# Reading an Interface Edit by Edit: A Minibinder on a DUF2087 Domain-Containing Protein

The target is a DUF2087 domain-containing protein from *Ornithinimicrobium*.

Target sequence: MSIDPTYPYAVPRTFQLAVPEPGCPRTATVLTEILLGDLRCRRRWLRHTQRLGGRQPNQAGVAWVLALTLWERGEIPESRRTLPRSLKDRVSRALNGRLVSASTLALFVDAFDMTEEQEQQLYAAWSADYADVPAGTEFSSLTWRSS

Starting minibinder, the first reference: SVKLSAEELFRAVEKHLDELPGARREQIERIKRKAREALERLVREGASLDEKGAAVARIIGEELPEMSRRAFAYASFKVFSIFYKLARRKARAQ

The two are predicted to dock like this:
């Protein structure tokens, strides 16, 4: 579970306010549609998994596509057989509708060589999600004033 | 890692900065000056691409405080997207 400043202070479950956890559900929907529906993108993550996916693309396969891109740039140490855990976490958060940073979104667009139209669709969804996040919610990554 | 000079990074993002919505010319020129200076420093310091993108995004937010949250989110995303695409192109040319 990613660090979430709203994550619990031992409140009894029966009286906890039903405040939705901040997230990016529209982003997750569009990202999933692109990764499953665009054959170029789908083939790219399928190279790294035996699992064809279902309602979501295979998360490990997707994470490998991102890892290879970061390795190609020299931004992470080469690991011939090890997928970084932080990258698995970034993929899981994005696909499961959790908060997504601008840099993570940009990495998906680059790693899958998304078209300008796909980039625009994904950004539109992300900006809508981001507008719904309560003011003062802290992102652990770079969406406002870099941190 | 891929070696990107401050000049390459600045030129890649310059058009985006010129087109920031609602920005006056004076604000844009100040953003560009600060972005170039920050990129020069961060390249010298060996900062990550994410740190460089974050610095430019922060400058945009600081110079355009009236920018809506949505507009700022877009502006930030484009900085990272531009830098990542530049890095990928350079990596493939090597």
């Amino acid at each position: 579970m990613s660090i979430d400043p709203t994550y619990p202070y031992a409140v009894p479950r029966t009286f906890q306010l039903a405040v939705p956890e901040p997230g990016c559900p529209r982003t997750a929907t569009v990202l999933t549609e692109i990764l499953l529906g665009d054959l170029r993108c789908r083939r790219r993550w399928l190279r790294h998994t035996q699992r064809l996916g279902g309602r979501q693309p295979n998360q490990a396969g997707v994470a490998w596509v991102l890892a290879l891109t970061l390795w190609e740039r020299g931004e992470i140490p080469e690991s011939r057989r090890t997928l970084p855990r932080s990258l698995k976490d970034r993929v899981s958060r994005a696909l499961n509708g959790r908060l997504v940073s601008a840099s993570t979104l940009a990495l998906f667009v680059d790693a899958f060589d998304m078209t300008e139209e796909q980039e625009q669709q994904l950004y539109a969804a992300w900006s809508a999600d981001y507008a719904d996040v309560p003011a003062g919610t802290e992102f652990s990554s770079l969406t406002w004033r870099s941190s | 890692s891929v070696k990107l000079s401050a000049e390459e990074l600045f030129r890649a993002v310059e058009k985006h900065l010129d087109e920031l919505p609602g920005a006056r010319r004076e604000q844009i020129e100040r953003i560009k000056r600060k972005a170039r200076e920050a990129l020069e420093r961060l390249v010298r310091e060996g900062a990550s691409l994410d740190e460089k993108g974050a610095a430019v995004a922060r400058i945009i937010g600081e110079e355009l405080p009236e920018m809506s949250r949505r507009a700022f989110a877009y502006a930030s995303f484009k900085v990272f997207s531009i830098f990542y695409k530049l890095a990928r192109r350079k990596a493939r040319a090597q």

Every structure and every outcome below comes from computer modelling of the interface, not from a laboratory measurement.

## A54I/R69D

What happens when binder A54, on helix 3, becomes isoleucine and binder R69, on helix 4, becomes aspartate?

The double variant ranks worse, so the reference keeps A54 and R69. In the reference, R69 hydrogen-bonds to the backbone of target V133, while A54 has no steady contact with the target. The model offers no reliable placement for the variant, so its new contacts can't be read. Replacing a long, positive side chain with a short, negative one probably costs the V133 bond, but the pair doesn't show how much each replacement contributes.

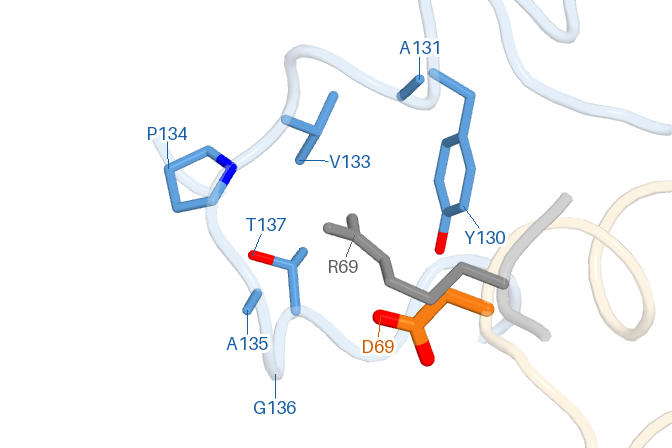
Close-up of R69D near target residues Y130, A131 and V133, with the old side chain in gray, the new one in orange and the target's residues in blue. Each close-up shows one of several predicted models, with close polar atoms joined by dashes; the description keeps to bonds found in a majority of the models.

## E62D/F80L

Can binder E62 shorten to aspartate while binder F80, on helix 4, becomes leucine?

The pair is predicted to be neutral, and neither replacement is carried forward. Residue 62 has no steady target contact before or after. L80 rests against target A102 and S103, just as F80 does, which may be why so little changes. Binder A57 and S76 newly touch target W144, and R88 gains a hydrogen bond to the backbone of D110, yet these additions bring no predicted benefit.

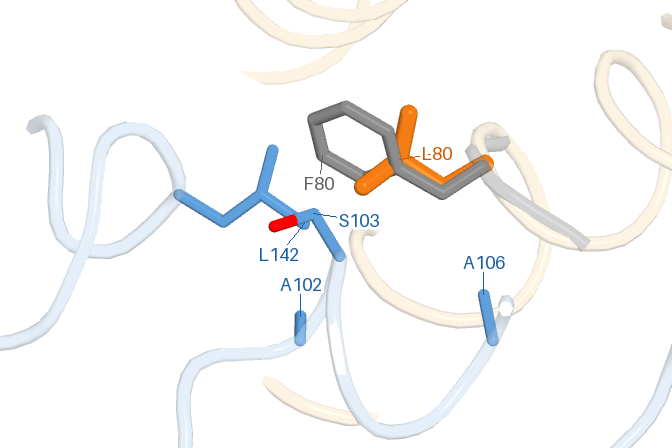
Close-up of F80L with target residues A102, S103, A106 and L142.

## F72Y

Binder F72, on helix 4, has no steady contact with the target. Does a tyrosine there find a use?

Predicted affinity stays about the same, and F72 remains in the reference. Y72 does reach the target, lying against F139 and L142, and binder R88 gains a hydrogen bond to the backbone of D110. The contacts alone don't explain why these additions fail to help.

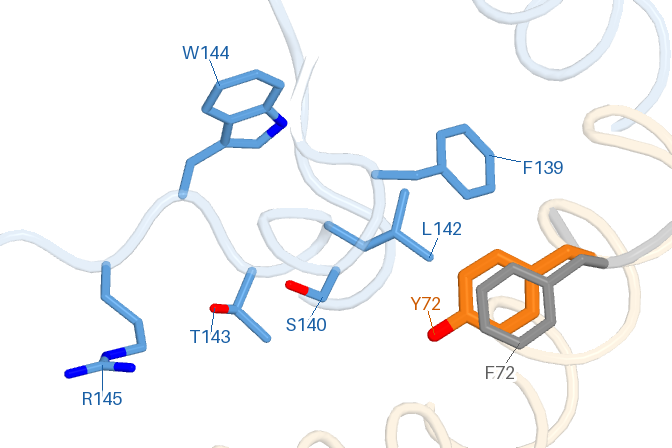
Close-up of F72Y with target residues F139, L142 and W144 among those drawn.

## Y74E

Binder Y74, on helix 4, sits against target Y123. What if this aromatic residue becomes glutamate?

The variant ranks better, and E74 enters the reference. The glutamate still lies against Y123 and adds a hydrogen bond to it. A likely reason is that the acidic side chain gives the tyrosine a polar partner without giving up the contact between them.

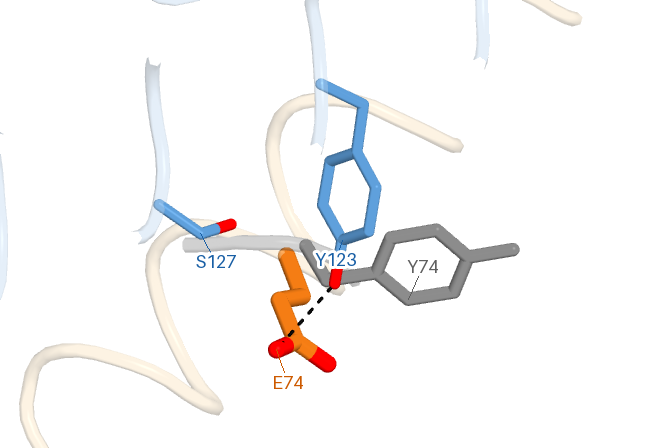
Close-up of Y74E with target residues Y123 and S127.

## D50I

Binder D50, on helix 3, makes only marginal contact with target S103. Would a greasy isoleucine do more?

It is computed to be unfavorable, and D50 stays. I50 actually touches more of the target, resting on both S103 and W144. The listed contacts therefore don't account for the drop; they show only that extra contact is no guarantee of a stronger predicted binder.

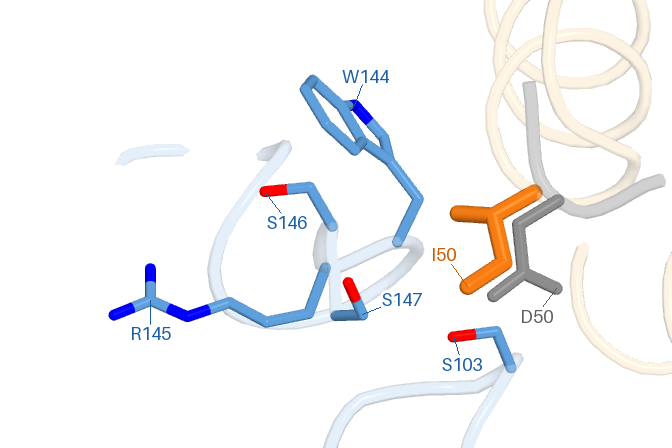
Close-up of D50I with target residues S103, W144 and R145 among those drawn.

## R70W

How does the interface respond when binder R70, on helix 4, becomes tryptophan?

This variant is expected to be a weaker binder, so R70 is kept. The arginine lies along target S127; the tryptophan leaves that residue and settles on A131 instead. Elsewhere, binder E74 loses its hydrogen bond to target Y123. The bulk of the new ring may disturb its surroundings, which would fit the loss of that bond.

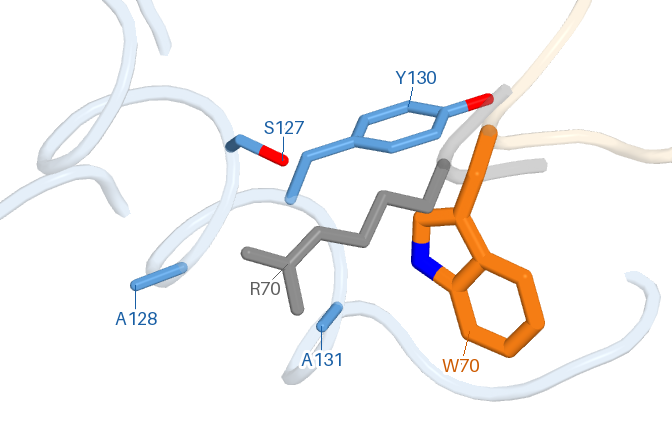
Close-up of R70W with target residues S127, A128, Y130 and A131.

## F80H

Binder F80 still rests on target A102 and S103. What does histidine, a smaller and more polar aromatic, do in its place?

Predicted affinity rises by a large margin, and H80 joins the reference. The side chain touches the same two residues, but the whole pose shifts. Binder R69 now hydrogen-bonds to the backbone of target Y130, L49 reaches E75, and R88 lies against R73. In exchange, Y84 leaves R73 and A91 leaves E72. Polarity may suit this spot beside a serine, since the nonpolar leucine tried here earlier, in a pair, brought no gain. The shift in pose makes it hard to credit the local contact alone.

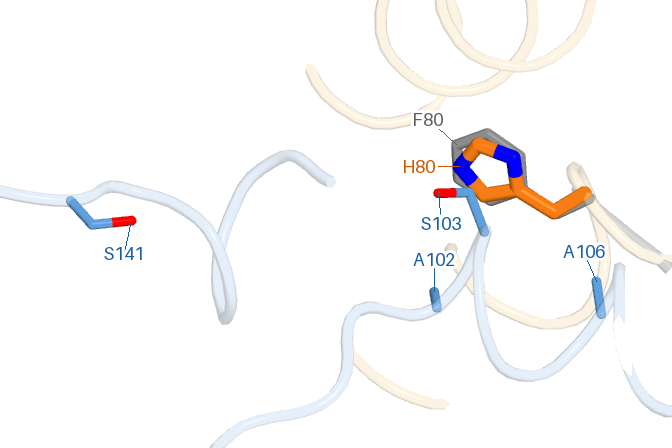
Close-up of F80H with target residues A102, S103, A106 and S141.

## F77L

Binder F77, on helix 4, touches target L105, A106, E119 and Y123. Does trimming it to leucine cost anything?

On the contrary, the variant ranks better, and L77 is carried forward. Leucine gives up A106 and E119 but gains A102 and W126, while keeping L105 and Y123. Binder S81 also comes to rest on Y123, although E74 no longer lies against it. The smaller hydrophobic side chain probably fits this largely nonpolar surface more comfortably.

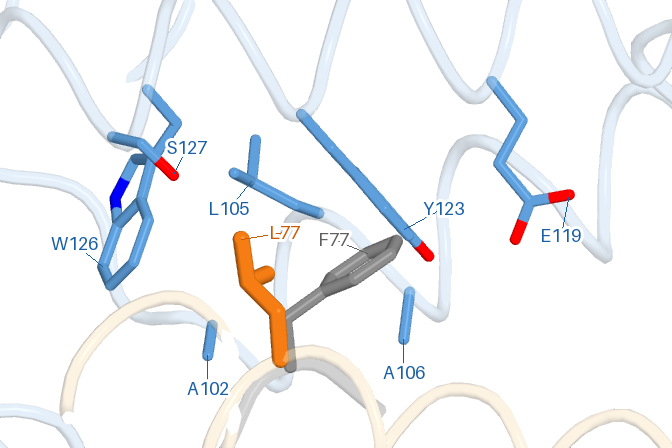
Close-up of F77L with target residues L105, A106, Y123 and W126 among those drawn.

## K85Y

Binder K85, on helix 4, forms a salt bridge with target E119. Can a tyrosine replace it?

The replacement is predicted to be deleterious, and K85 stays. Y85 has no steady contact with the target, so the salt bridge disappears. R88 also loses its hydrogen bond to the backbone of target D110, while binder F72 gains contact with Y130. The simplest reading is that an uncharged side chain can't replace lysine's attraction to the glutamate.

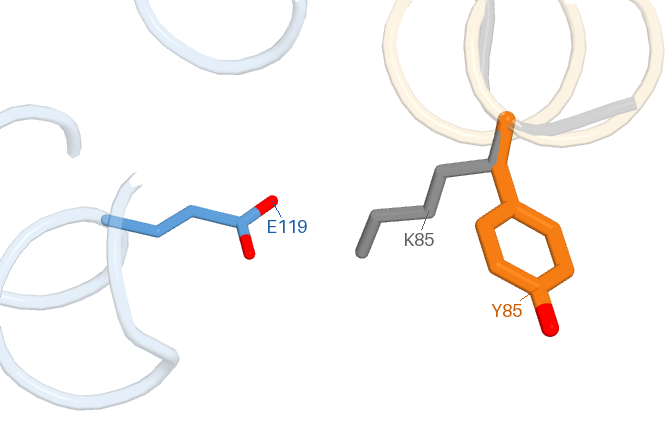
Close-up of K85Y with target residue E119.

## G53A/S81V

What follows when binder G53, on helix 3, becomes alanine and binder S81, on helix 4, becomes valine?

Together they rank better, and both enter the reference. Position 53 has no steady target contact either way. S81 hydrogen-bonds to target E119 and touches Y123; V81 gives up that bond and rests on A106, V109 and Y123. The pose shifts too: binder R70, F72 and A73 gain contacts with target A128, Y130 and S127 respectively, while D50 loses a salt bridge with R90 and the backbone of L49 loses a hydrogen bond to E75. Valine's nonpolar contacts plausibly help, but this pair can't separate its share from that of A53.

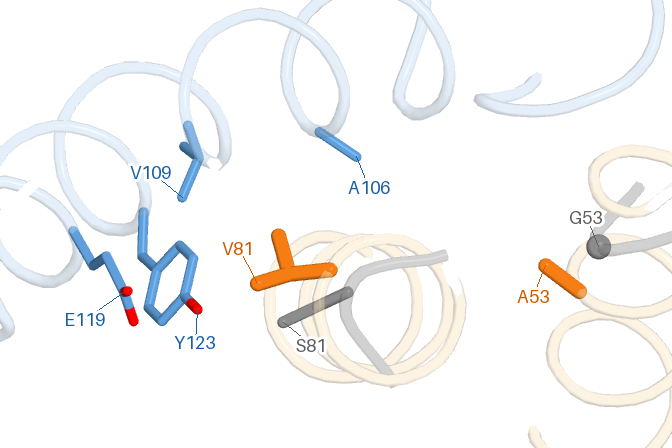
Close-up of S81V and G53A with target residues A106, V109, E119 and Y123.

## A91Q

Binder A91, near the end of helix 4, lies against target E72. Would a longer, polar glutamine hold on better?

It ranks worse, and A91 remains. Q91 keeps the contact and even adds a hydrogen bond to the backbone of E72. But binder V2 loses both its backbone pairing and its packing with target R73, R88 loses its salt bridge with D113, and D50 ends up near the like-charged E75. The local gain is probably outweighed by these losses.

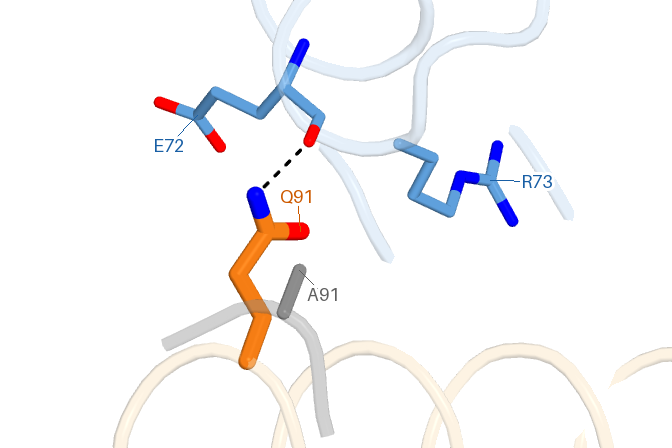
Close-up of A91Q with target residues E72 and R73.

## K85F/A91V

What if binder K85 becomes phenylalanine while A91 becomes valine?

Predicted affinity falls sharply, and neither replacement is kept. The model gives no dependable placement, so the new contacts are unknown. In the reference, K85 pairs with target E119 and A91 rests on E72. Phenylalanine carries no charge to maintain the salt bridge, in keeping with the poorer ranking of tyrosine there. What valine contributes at 91 remains open.

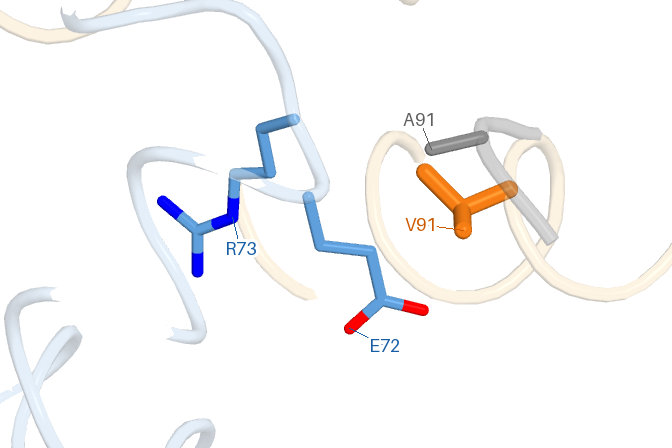
Close-up of A91V with target residues E72 and R73.

## L77W/R92L

Can binder L77 grow to tryptophan while R92, near the end of helix 4, becomes leucine?

The double variant is expected to be a much weaker binder, and the reference is unchanged. Again no trustworthy pose emerges. L77 normally touches target A102, L105, Y123 and W126, and R92 forms a salt bridge with E72. Leucine can't form that salt bridge, and tryptophan may be too bulky for its site, but the two effects can't be told apart.

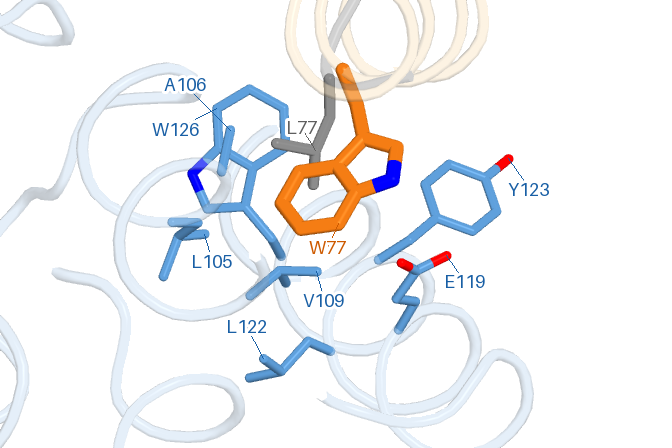
Close-up of L77W with target residues L105, A106, Y123 and W126 among those drawn.

## A54F

Binder A54 has no steady target contact. Does a large phenylalanine there help?

The effect is predicted to be neutral, and A54 stays. F54 reaches target L142, but binder V2 loses its packing on R73 and R88 comes near the like-charged R44. The new hydrophobic contact may simply be offset by these changes.

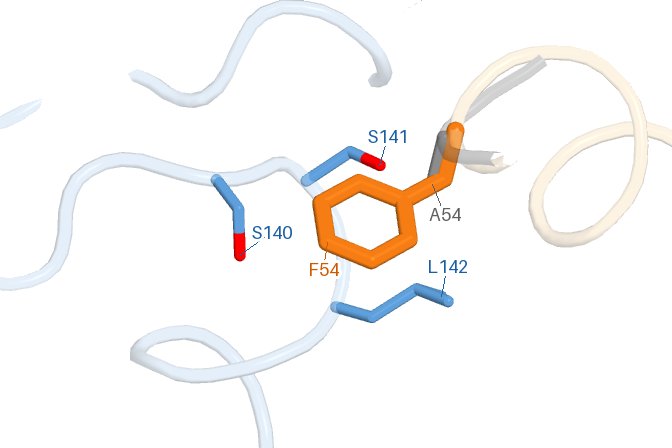
Close-up of A54F with target residues S140, S141 and L142.

## S1A

Binder S1, in the loop at the start of the chain, rests on target G74. Does its hydroxyl group matter?

Apparently not much: the variant ranks about the same, and S1 is retained. A1 makes only slight contact with target R73 and G74, while binder A54 picks up W144. The small change in size at this edge fits the small effect.

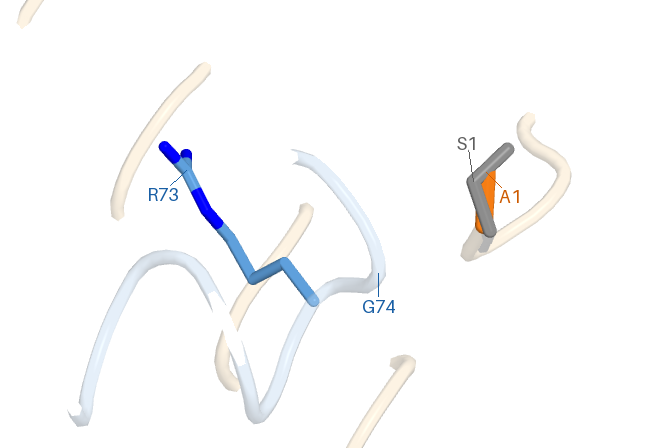
Close-up of S1A with target residues R73 and G74.

## V81A

What if binder V81 is cut back to alanine?

The variant ranks far worse, so V81 stays. Valine rests on target A106, V109 and Y123; alanine only grazes A106, E119 and Y123. Binder E74 and K78 also lose contact with Y123, and V2 loses its backbone pairing with R73. Because this is a single replacement, it shows that the model relies on the valine here, probably for the nonpolar bulk that alanine lacks.

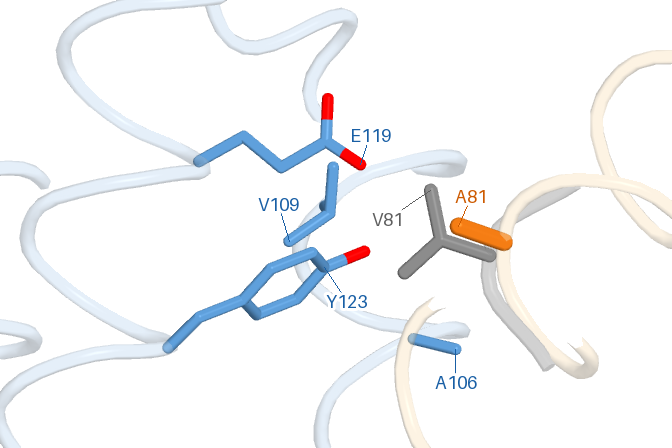
Close-up of V81A with target residues A106, V109, E119 and Y123.

## The overall best design

The best design is the reference that carries Y74E, F80H, F77L, G53A and S81V. It ranks far better than the starting minibinder.

Best design: SVKLSAEELFRAVEKHLDELPGARREQIERIKRKAREALERLVREGASLDEKAAAVARIIGEELPEMSRRAFAEASLKVHVIFYKLARRKARAQ

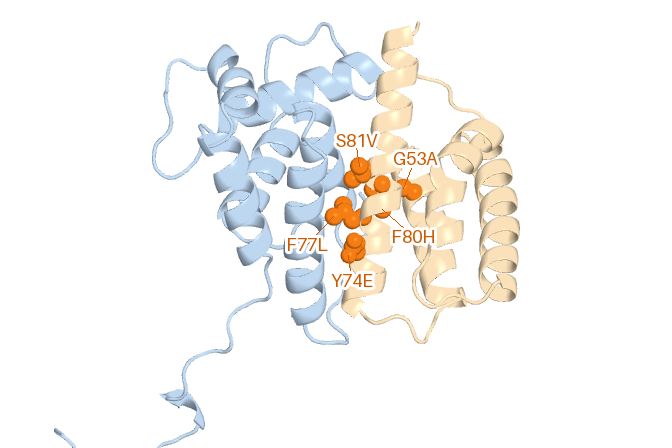
The whole complex, with the target in pale blue, the binder in pale orange and the side chains that differ from the start as orange spheres.

## What this target wants from a binder

The predictions favor a binder whose helix 4 carries most of the interface, with nonpolar side chains at its center and charged ones around them.

At the center, position 81 favors valine against target A106, V109 and Y123; alanine is predicted to be far too small. Position 77 favors leucine over phenylalanine. Tryptophan looks risky there, though it was tried only alongside the loss of R92. Position 80 favors histidine beside A102 and S103, with phenylalanine and leucine less favored. Position 74 favors glutamate next to Y123.

Around the center, the target offers acidic residues that call for positive partners. K85 faces E119, and uncharged aromatics do poorly in its place, though phenylalanine was tried only in a pair. R88 faces D110 and D113, and R92 faces E72; these also look worth keeping, although neither was tested alone. R70 is favored over tryptophan. R69 reaches the target's backbone near V133, and aspartate there did poorly in a pair.

Small A91 is favored over glutamine, and D50 over isoleucine, the latter for reasons the contacts don't reveal. Positions 1, 54 and 72 tolerate the single replacements tried, with little predicted gain.

What to avoid, then, is removing positive charge opposite the acidic residues, hollowing out position 81, or adding bulk merely to gain contact. Several variants touch more of the target and still rank no better, so a new contact is best weighed against what the rest of the interface gives up.